A binder for this site faces a problem of mixed chemistry. The target, an alpha-1,2-fucosyltransferase from Panagrolaimus sp. JU765, presents aromatic and aliphatic side chains interspersed with charged groups and exposed backbone. Covering the nonpolar surface releases ordered water, but any polar group buried along the way needs a new partner.

Target sequence: MCVHIRRGDFLTDIMLETTKEFTVPAIKFAYDYVKLKTKSPQISLVFIGNDPEFVHSLQIPKLFANTYSSEKLSRGEDICFGIHYCDSMIMTASGSTFSWWISYLMKPDSIIFYNSQVEKFSNFSKDYHDFDIFPPEWIKLTLKNNEVKLETKWWHQRNNKLPDLPSIDLQPWS

Starting binder sequence: MSERRKELKKSFKKIKKRLKDYGLAKEMPGIDEDEMIDLAEELMKKQGMENAYSAMMLFVFPEIELRNN

Predicted starting complex, target first:
Amino acid sequence: MCVHIRRGDFLTDIMLETTKEFTVPAIKFAYDYVKLKTKSPQISLVFIGNDPEFVHSLQIPKLFANTYSSEKLSRGEDICFGIHYCDSMIMTASGSTFSWWISYLMKPDSIIFYNSQVEKFSNFSKDYHDFDIFPPEWIKLTLKNNEVKLETKWWHQRNNKLPDLPSIDLQPWS
Amino acid sequence: MSERRKELKKSFKKIKKRLKDYGLAKEMPGIDEDEMIDLAEELMKKQGMENAYSAMMLFVFPEIELRNN
């Protein structure tokens, strides 16, 4: 299981960085999901991306056989590792196109989770259609009352208050 | 020129203007517009995407993220 961390003040008016408030409960949610789905006896956790001090500050549940961090990997090495060695991914900052491309290029049976709070709503992001970018098989997550849950609504719909899709048909049709 | 290619070209112009408004236009040196549009069109066809702005962002935004890390 890999977790992509994206922090730092990149486009302060557009980007949402990784938070511990989402990341910690998202790891627990994803662990339970992957454990049930794959019936694996042991799962390892791997952090990729940036900000190793933030990663070390996380209070990770003691569920994983091993925990690793890619602190010394280049950007290209993180991408290569993610694509070839991760079997699941948590995109904690879903506005990061690096985490998107890693997840897109992962093995076909990979389980992908992402933060449904994609970006700040702005003039830059208002034409961004998350329902077109994130495949429907990727698992959309939301933080509510310090718990991570499945999200049923698209970010674009929530933040524009627009029925770009019929509201009745925003539930999975298939 | 296809309608989808026209939409991608319009979307790229819109992205460039918005990047300029955010002070980021200088973060896009030497990008081959036609090559990025070709890649975005191929991705849209392969994945059944309908929004040209979003598709263009997937190819433009990594350049910006790379330069600001």

The binder is a 69-residue minibinder. Its fourth helix supplies most of the contacts, lying against target residues that include Phe10, Thr97, Phe98, Trp100 and Trp101, while its first helix reaches the target's Phe124 and Asp127. All structures and binding effects described here, however plausible, are computed rather than measured. Substitutions are always in the binder, and each design is built on and compared with the baseline, the best design so far.

## Design 1: Pro62 to Phe

Relative to the baseline, Pro62 to Phe is predicted to strengthen the association with the target. The proline, in the fourth helix, touches only target Thr97. Phenylalanine keeps that contact, extends to target Ile79, Phe98 and Trp101, and makes a backbone hydrogen bond to Thr97. The larger ring probably fills a hydrophobic patch that proline leaves uncovered, and removing proline also restores a backbone NH to the helix. Phe62 joins the baseline.

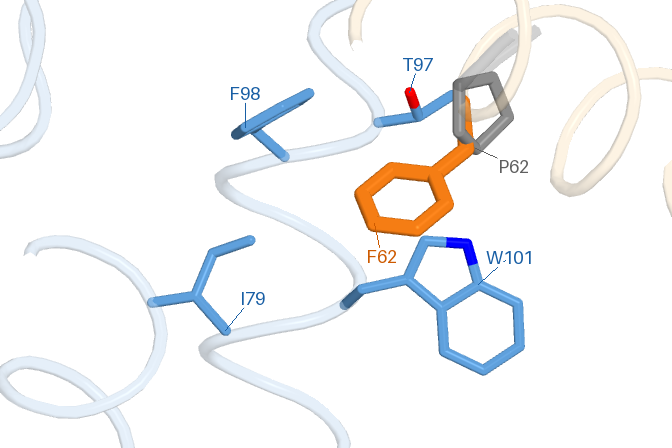
Pro62 to Phe, with the old side chain in gray, the new one in orange and target residues Ile79, Thr97, Phe98 and Trp101 in blue. These views use one predicted model apiece and draw its polar contacts as dashes; the description keeps to bonds found in a majority of the models.

## Design 2: Asn51 to Tyr, Asn69 to Asp

For predicted binding, Asn51 to Tyr with Asn69 to Asp is very harmful. In the baseline, Asn51 sits in the loop before the fourth helix, against target His129 and Asp132, and its backbone hydrogen bonds to Asp132. The terminal Asn69 rests on target Arg75. The variant cannot be placed on the target with confidence, so its contacts are unknown. Tyrosine may be too bulky for the loop, but the two effects cannot be separated. Neither substitution is kept.

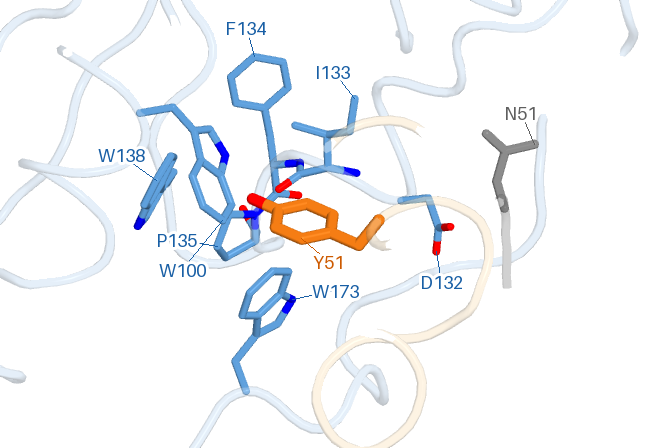
Asn51 to Tyr, with the variant laid onto the earlier design's pose near target Trp100, Asp132, Ile133 and Phe134.

## Design 3: Arg18 to Lys, Glu27 to Tyr

With Arg18 to Lys and Glu27 to Tyr, the modelled hold of the binder on the target loosens. Lysine, in the first helix, preserves arginine's salt bridge to target Asp127, its hydrogen bond to the Asn123 backbone and its contact with Phe124. Tyr27, in the second helix, lies against target Phe10 as the glutamate does. These local contacts offer little explanation, although farther away the backbone of binder Glu50 and Asn51 loses its hydrogen bonds to target Asp132. The baseline stands.

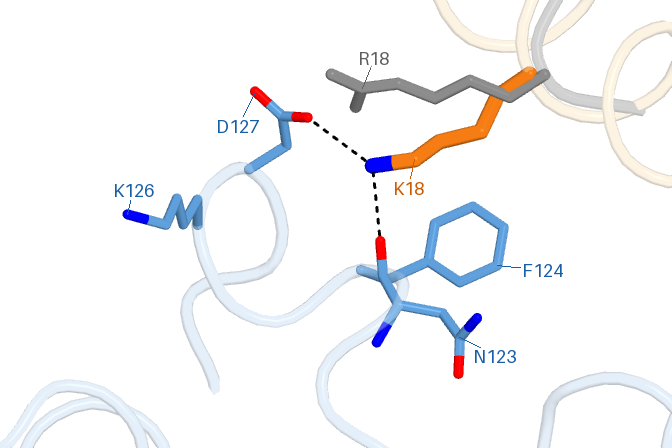
Arg18 to Lys beside target Asn123, Phe124, Lys126 and Asp127.

## Design 4: Leu58 to Tyr, Asn69 to Thr

Leu58 to Tyr is evaluated together with Asn69 to Thr, and the prediction for binding is strongly unfavorable. Leu58, in the fourth helix, nestles against target Trp100 and Ile133 and hydrogen bonds through its backbone to Trp101. Tyrosine adds contact with target Thr97 and a hydrogen bond to Tyr128, but the bond to Trp101 disappears. Thr69 only grazes target Arg75. A rigid ring may fit poorly in a space suited to leucine, though the pairing leaves the cause uncertain. Both are discarded.

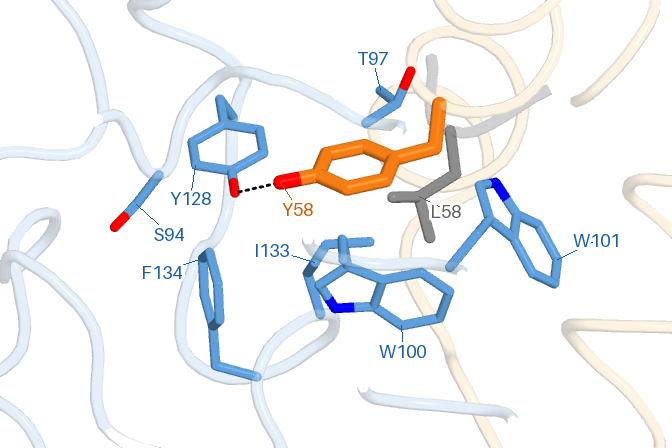
Leu58 to Tyr among target Thr97, Trp100, Trp101, Tyr128 and Ile133.

## Design 5: Tyr22 to Asn, Met57 to Tyr

Compared with the baseline, Tyr22 to Asn and Met57 to Tyr together strengthen the computed association. In the first helix, Asn22 retains contact with target Ile14 but gives up tyrosine's packing against Phe124 and its hydrogen bond to Ser122. In the fourth helix, Met57 touches only target Tyr128, whereas Tyr57 also reaches Met15 and Thr97 and hydrogen bonds to the Gly95 backbone. Tyrosine seems well suited here, since it covers nonpolar surface and finds a partner for its hydroxyl. Neither substitution is tested alone, so the gain belongs to the pair, and both are carried forward.

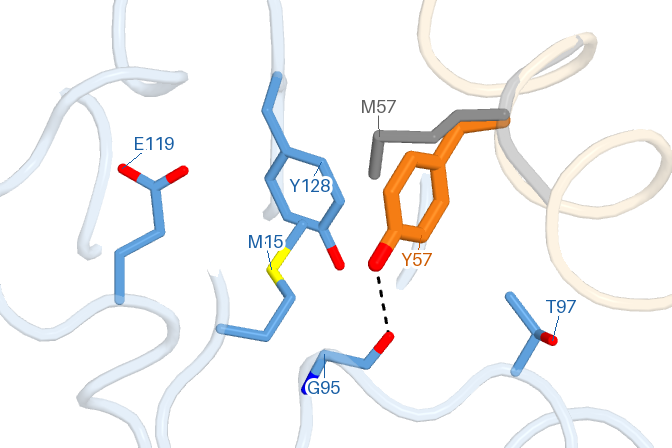
Met57 to Tyr near target Met15, Gly95, Thr97 and Tyr128.

## Design 6: Gln47 to Arg, Leu66 to Tyr

For binding to the target, Gln47 to Arg with Leu66 to Tyr is predicted to be beneficial. Gln47, in the third helix, touches and hydrogen bonds to target Tyr104. Arginine trades that bond for bonds to the backbone of target Asp132 and Ile133, while lying against both Trp100 and Tyr104. Its flat guanidinium group is well equipped to donate to neighboring carbonyls.

In the fourth helix, Tyr66 keeps leucine's contact with target Phe98 and adds Ile79, along with a hydrogen bond from its own backbone to Arg75. Either substitution could account for the gain, and both enter the baseline.

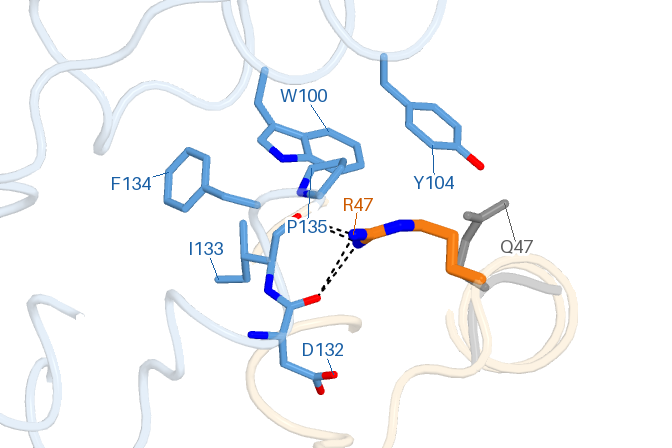
Gln47 to Arg beside target Trp100, Tyr104, Asp132 and Ile133.

## Design 7: Tyr53 to Arg, Tyr66 to Phe

With Tyr53 to Arg and Tyr66 to Phe, the binder's hold is expected to loosen. Tyr53, in the fourth helix, lies across target Phe124, Asp127 and Tyr128. Arginine gains a hydrogen bond to the Asp127 backbone but no longer touches Phe124. Phe66 still meets target Ile79 and Phe98, yet the backbone bond to Arg75 is gone. The loss of the ring at 53, the altered seating at 66, or both may be responsible. The two tyrosines stay.

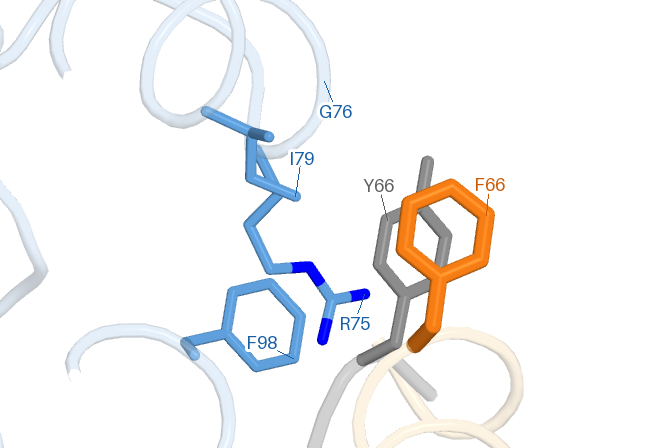
Tyr66 to Phe near target Arg75, Gly76, Ile79 and Phe98.

## Design 8: Asn69 to Gly

Asn69 to Gly is assessed for its effect on binding, and the prediction is neutral. The terminal residue's backbone hydrogen bond simply moves from target Arg75 to Arg6. The asparagine side chain thus appears dispensable. This hints that the large losses in designs 2 and 4 arise at positions 51 and 58, although Asp and Thr could have costs that glycine does not. The baseline keeps Asn69.

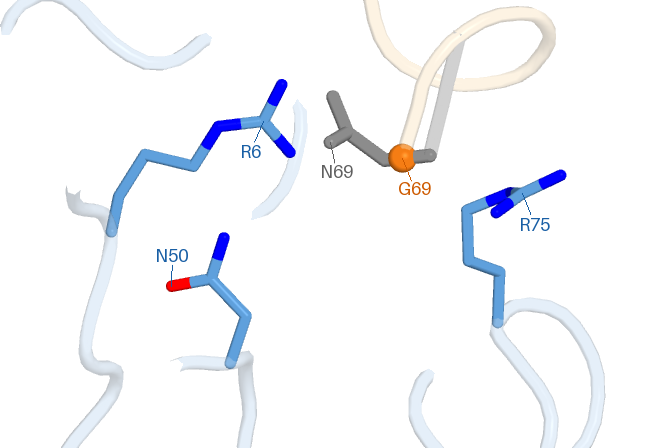
Asn69 to Gly near target Arg6, Asn50 and Arg75.

## Design 9: Arg18 to Lys

Relative to the baseline, Arg18 to Lys does not alter the predicted association. Arginine now touches only target Phe124. Lysine does the same and adds a hydrogen bond to the Asn123 backbone, perhaps too exposed to water to be worth much. Arg18 is retained.

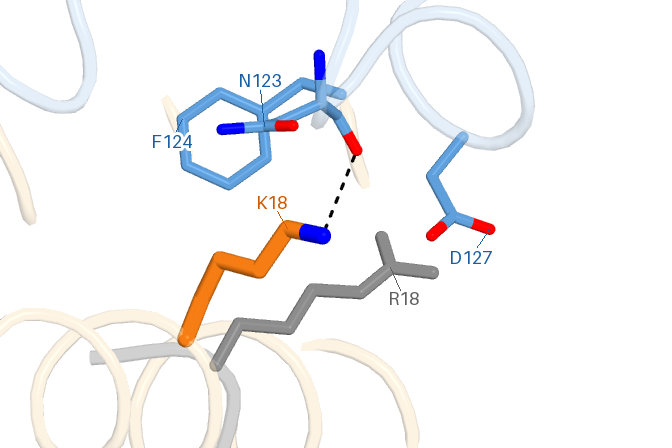
Arg18 to Lys near target Asn123, Phe124 and Asp127.

## Design 10: Asn68 to His

For modelled binding, Asn68 to His is inconsequential. Both side chains, at the end of the fourth helix, lean on target Phe10. Binder Glu65 and Tyr66 lose touch with target Phe98, and Asn69 loses its bond to Arg75, without an evident net penalty. This end of the helix seems to have some play. Histidine is not adopted.

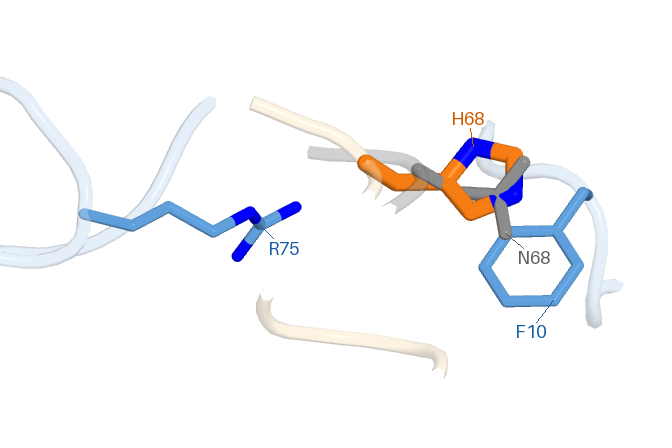
Asn68 to His near target Phe10 and Arg75.

## Design 11: Phe61 to Leu

With Phe61 to Leu, the computed hold on the target is unchanged. The phenylalanine, in the fourth helix, contacts target Leu11, Ile14 and Met15. Leucine keeps Leu11 and exchanges the others for Phe124. A smaller hydrophobic side chain apparently serves as well as a ring. Phe61 remains in the baseline.

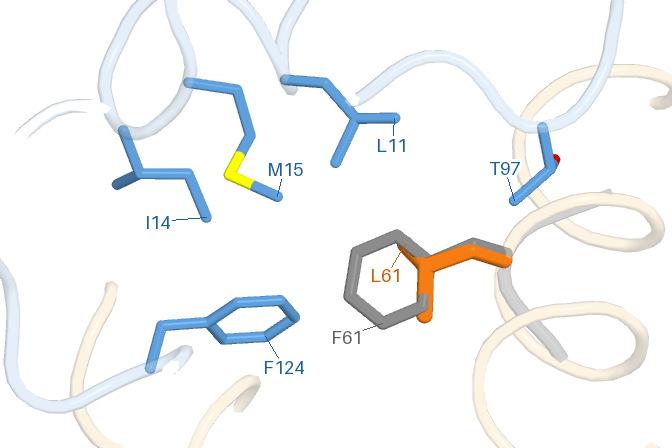
Phe61 to Leu among target Leu11, Ile14, Met15, Thr97 and Phe124.

## Design 12: Arg18 to Lys, Glu27 to Tyr

Arg18 to Lys and Glu27 to Tyr are evaluated on the present baseline, and the predicted effect is neutral. Position 18 still meets target Phe124, and position 27 still meets Phe10. The same pair is unfavorable in design 3, so its effect seems to depend on the surrounding sequence. Here the binder's loop keeps its bonds to target Asp132, which may explain the difference. The pair is not carried forward.

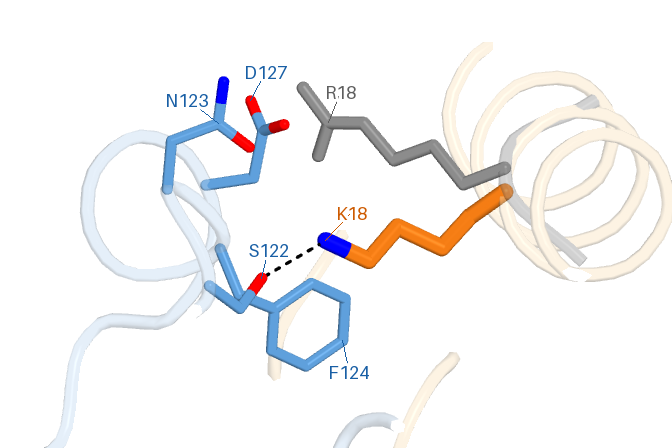
Arg18 to Lys alongside target Ser122, Asn123, Phe124 and Asp127.

## Design 13: Tyr53 to Phe, Phe61 to Met

Against the baseline, Tyr53 to Phe with Phe61 to Met leaves the predicted association about the same. Phe53 reproduces tyrosine's contacts with target Phe124, Asp127 and Tyr128, suggesting that the ring matters more than the hydroxyl. Met61 withdraws from target Leu11, Ile14 and Met15 and only brushes Thr97. Unless the substitutions offset each other, close packing at 61 contributes little. The baseline is unchanged.

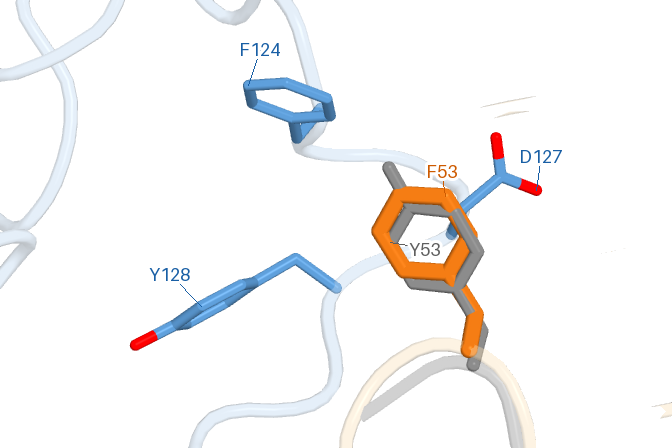
Tyr53 to Phe beside target Phe124, Asp127 and Tyr128.

## Design 14: Arg18 to Glu

For binding to the target, Arg18 to Glu is predicted to make little difference. Glutamate keeps the contact with target Phe124 but brings a negative charge near Asp127. Water may screen the repulsion, and binder Lys14, which now also packs against Asp127, may help to balance it. Charge at 18 seems unimportant in this baseline, which keeps arginine.

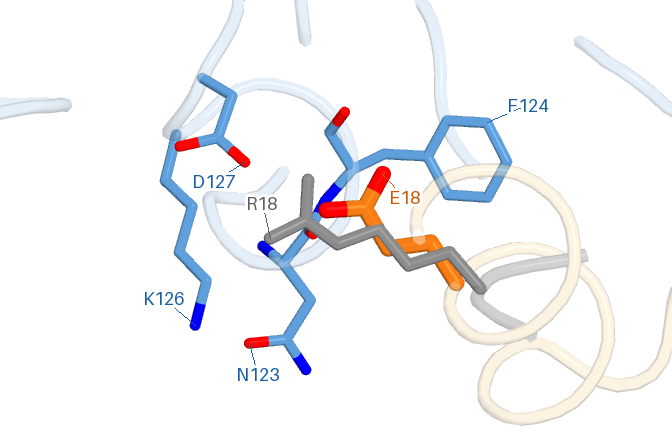
Arg18 to Glu near target Asn123, Phe124, Lys126 and Asp127.

## Design 15: Arg47 to Lys, Tyr57 to His

With Arg47 to Lys and Tyr57 to His, the predicted hold loosens. Lysine lies against target Trp100 and Tyr104 and reaches Trp173, but lacks arginine's bonds to the Asp132 and Ile133 backbone. The shorter histidine keeps only target Tyr128, losing Met15, Thr97 and the bond to Gly95. Both replacements give up hydrogen bonds to the target backbone, a likely reason for the decline, though their shares are unknown. Neither is kept.

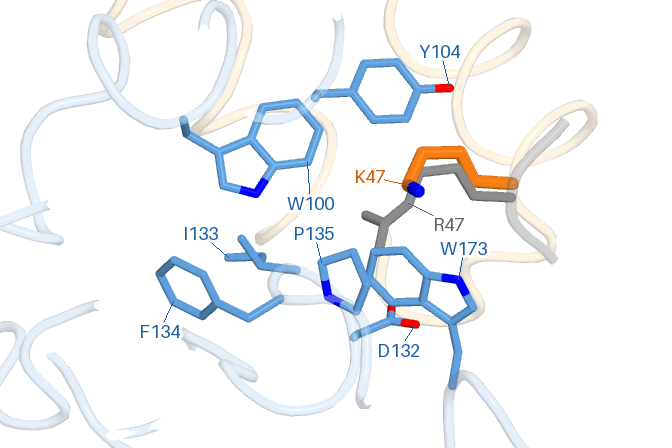
Arg47 to Lys near target Trp100, Tyr104, Asp132, Ile133 and Trp173.

## What the target asks of a binder

The best design overall is design 6, which carries Tyr22 to Asn, Gln47 to Arg, Met57 to Tyr, Pro62 to Phe and Leu66 to Tyr. It is predicted to bind far better than the starting design, and its interface is modelled with confidence.

Final binder sequence: MSERRKELKKSFKKIKKRLKDNGLAKEMPGIDEDEMIDLAEELMKKRGMENAYSAMYLFVFFEIEYRNN

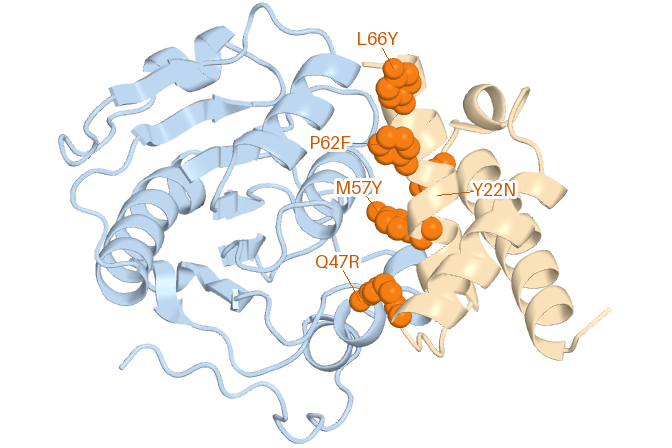
The final complex, with the target in pale blue, the binder in pale orange and the side chains that differ from the start as orange spheres.

The predictions favor an interface carried by the binder's fourth helix, supported by the third helix and the loop between them. The clearest preference is for a large hydrophobic ring at 62, against target Ile79, Thr97, Phe98 and Trp101. Paired substitutions also point to tyrosine at 57 and arginine at 47, which combine packing with hydrogen bonds to the target backbone, and to aromatic rings at 53 and 66, preferably tyrosine at 66. Binder Glu65 pairs with target Arg6 and hydrogen bonds to Ser96 and Thr97, but its importance is untested.

In the final design's context, binder positions 18, 27, 61, 68 and 69 tolerate some variation. The predictions argue against bulky rings in place of Asn51 or Leu58, arginine at 53, and shorter side chains that forfeit the hydrogen bonds at 47 and 57, although each of these cautions rests on a double substitution.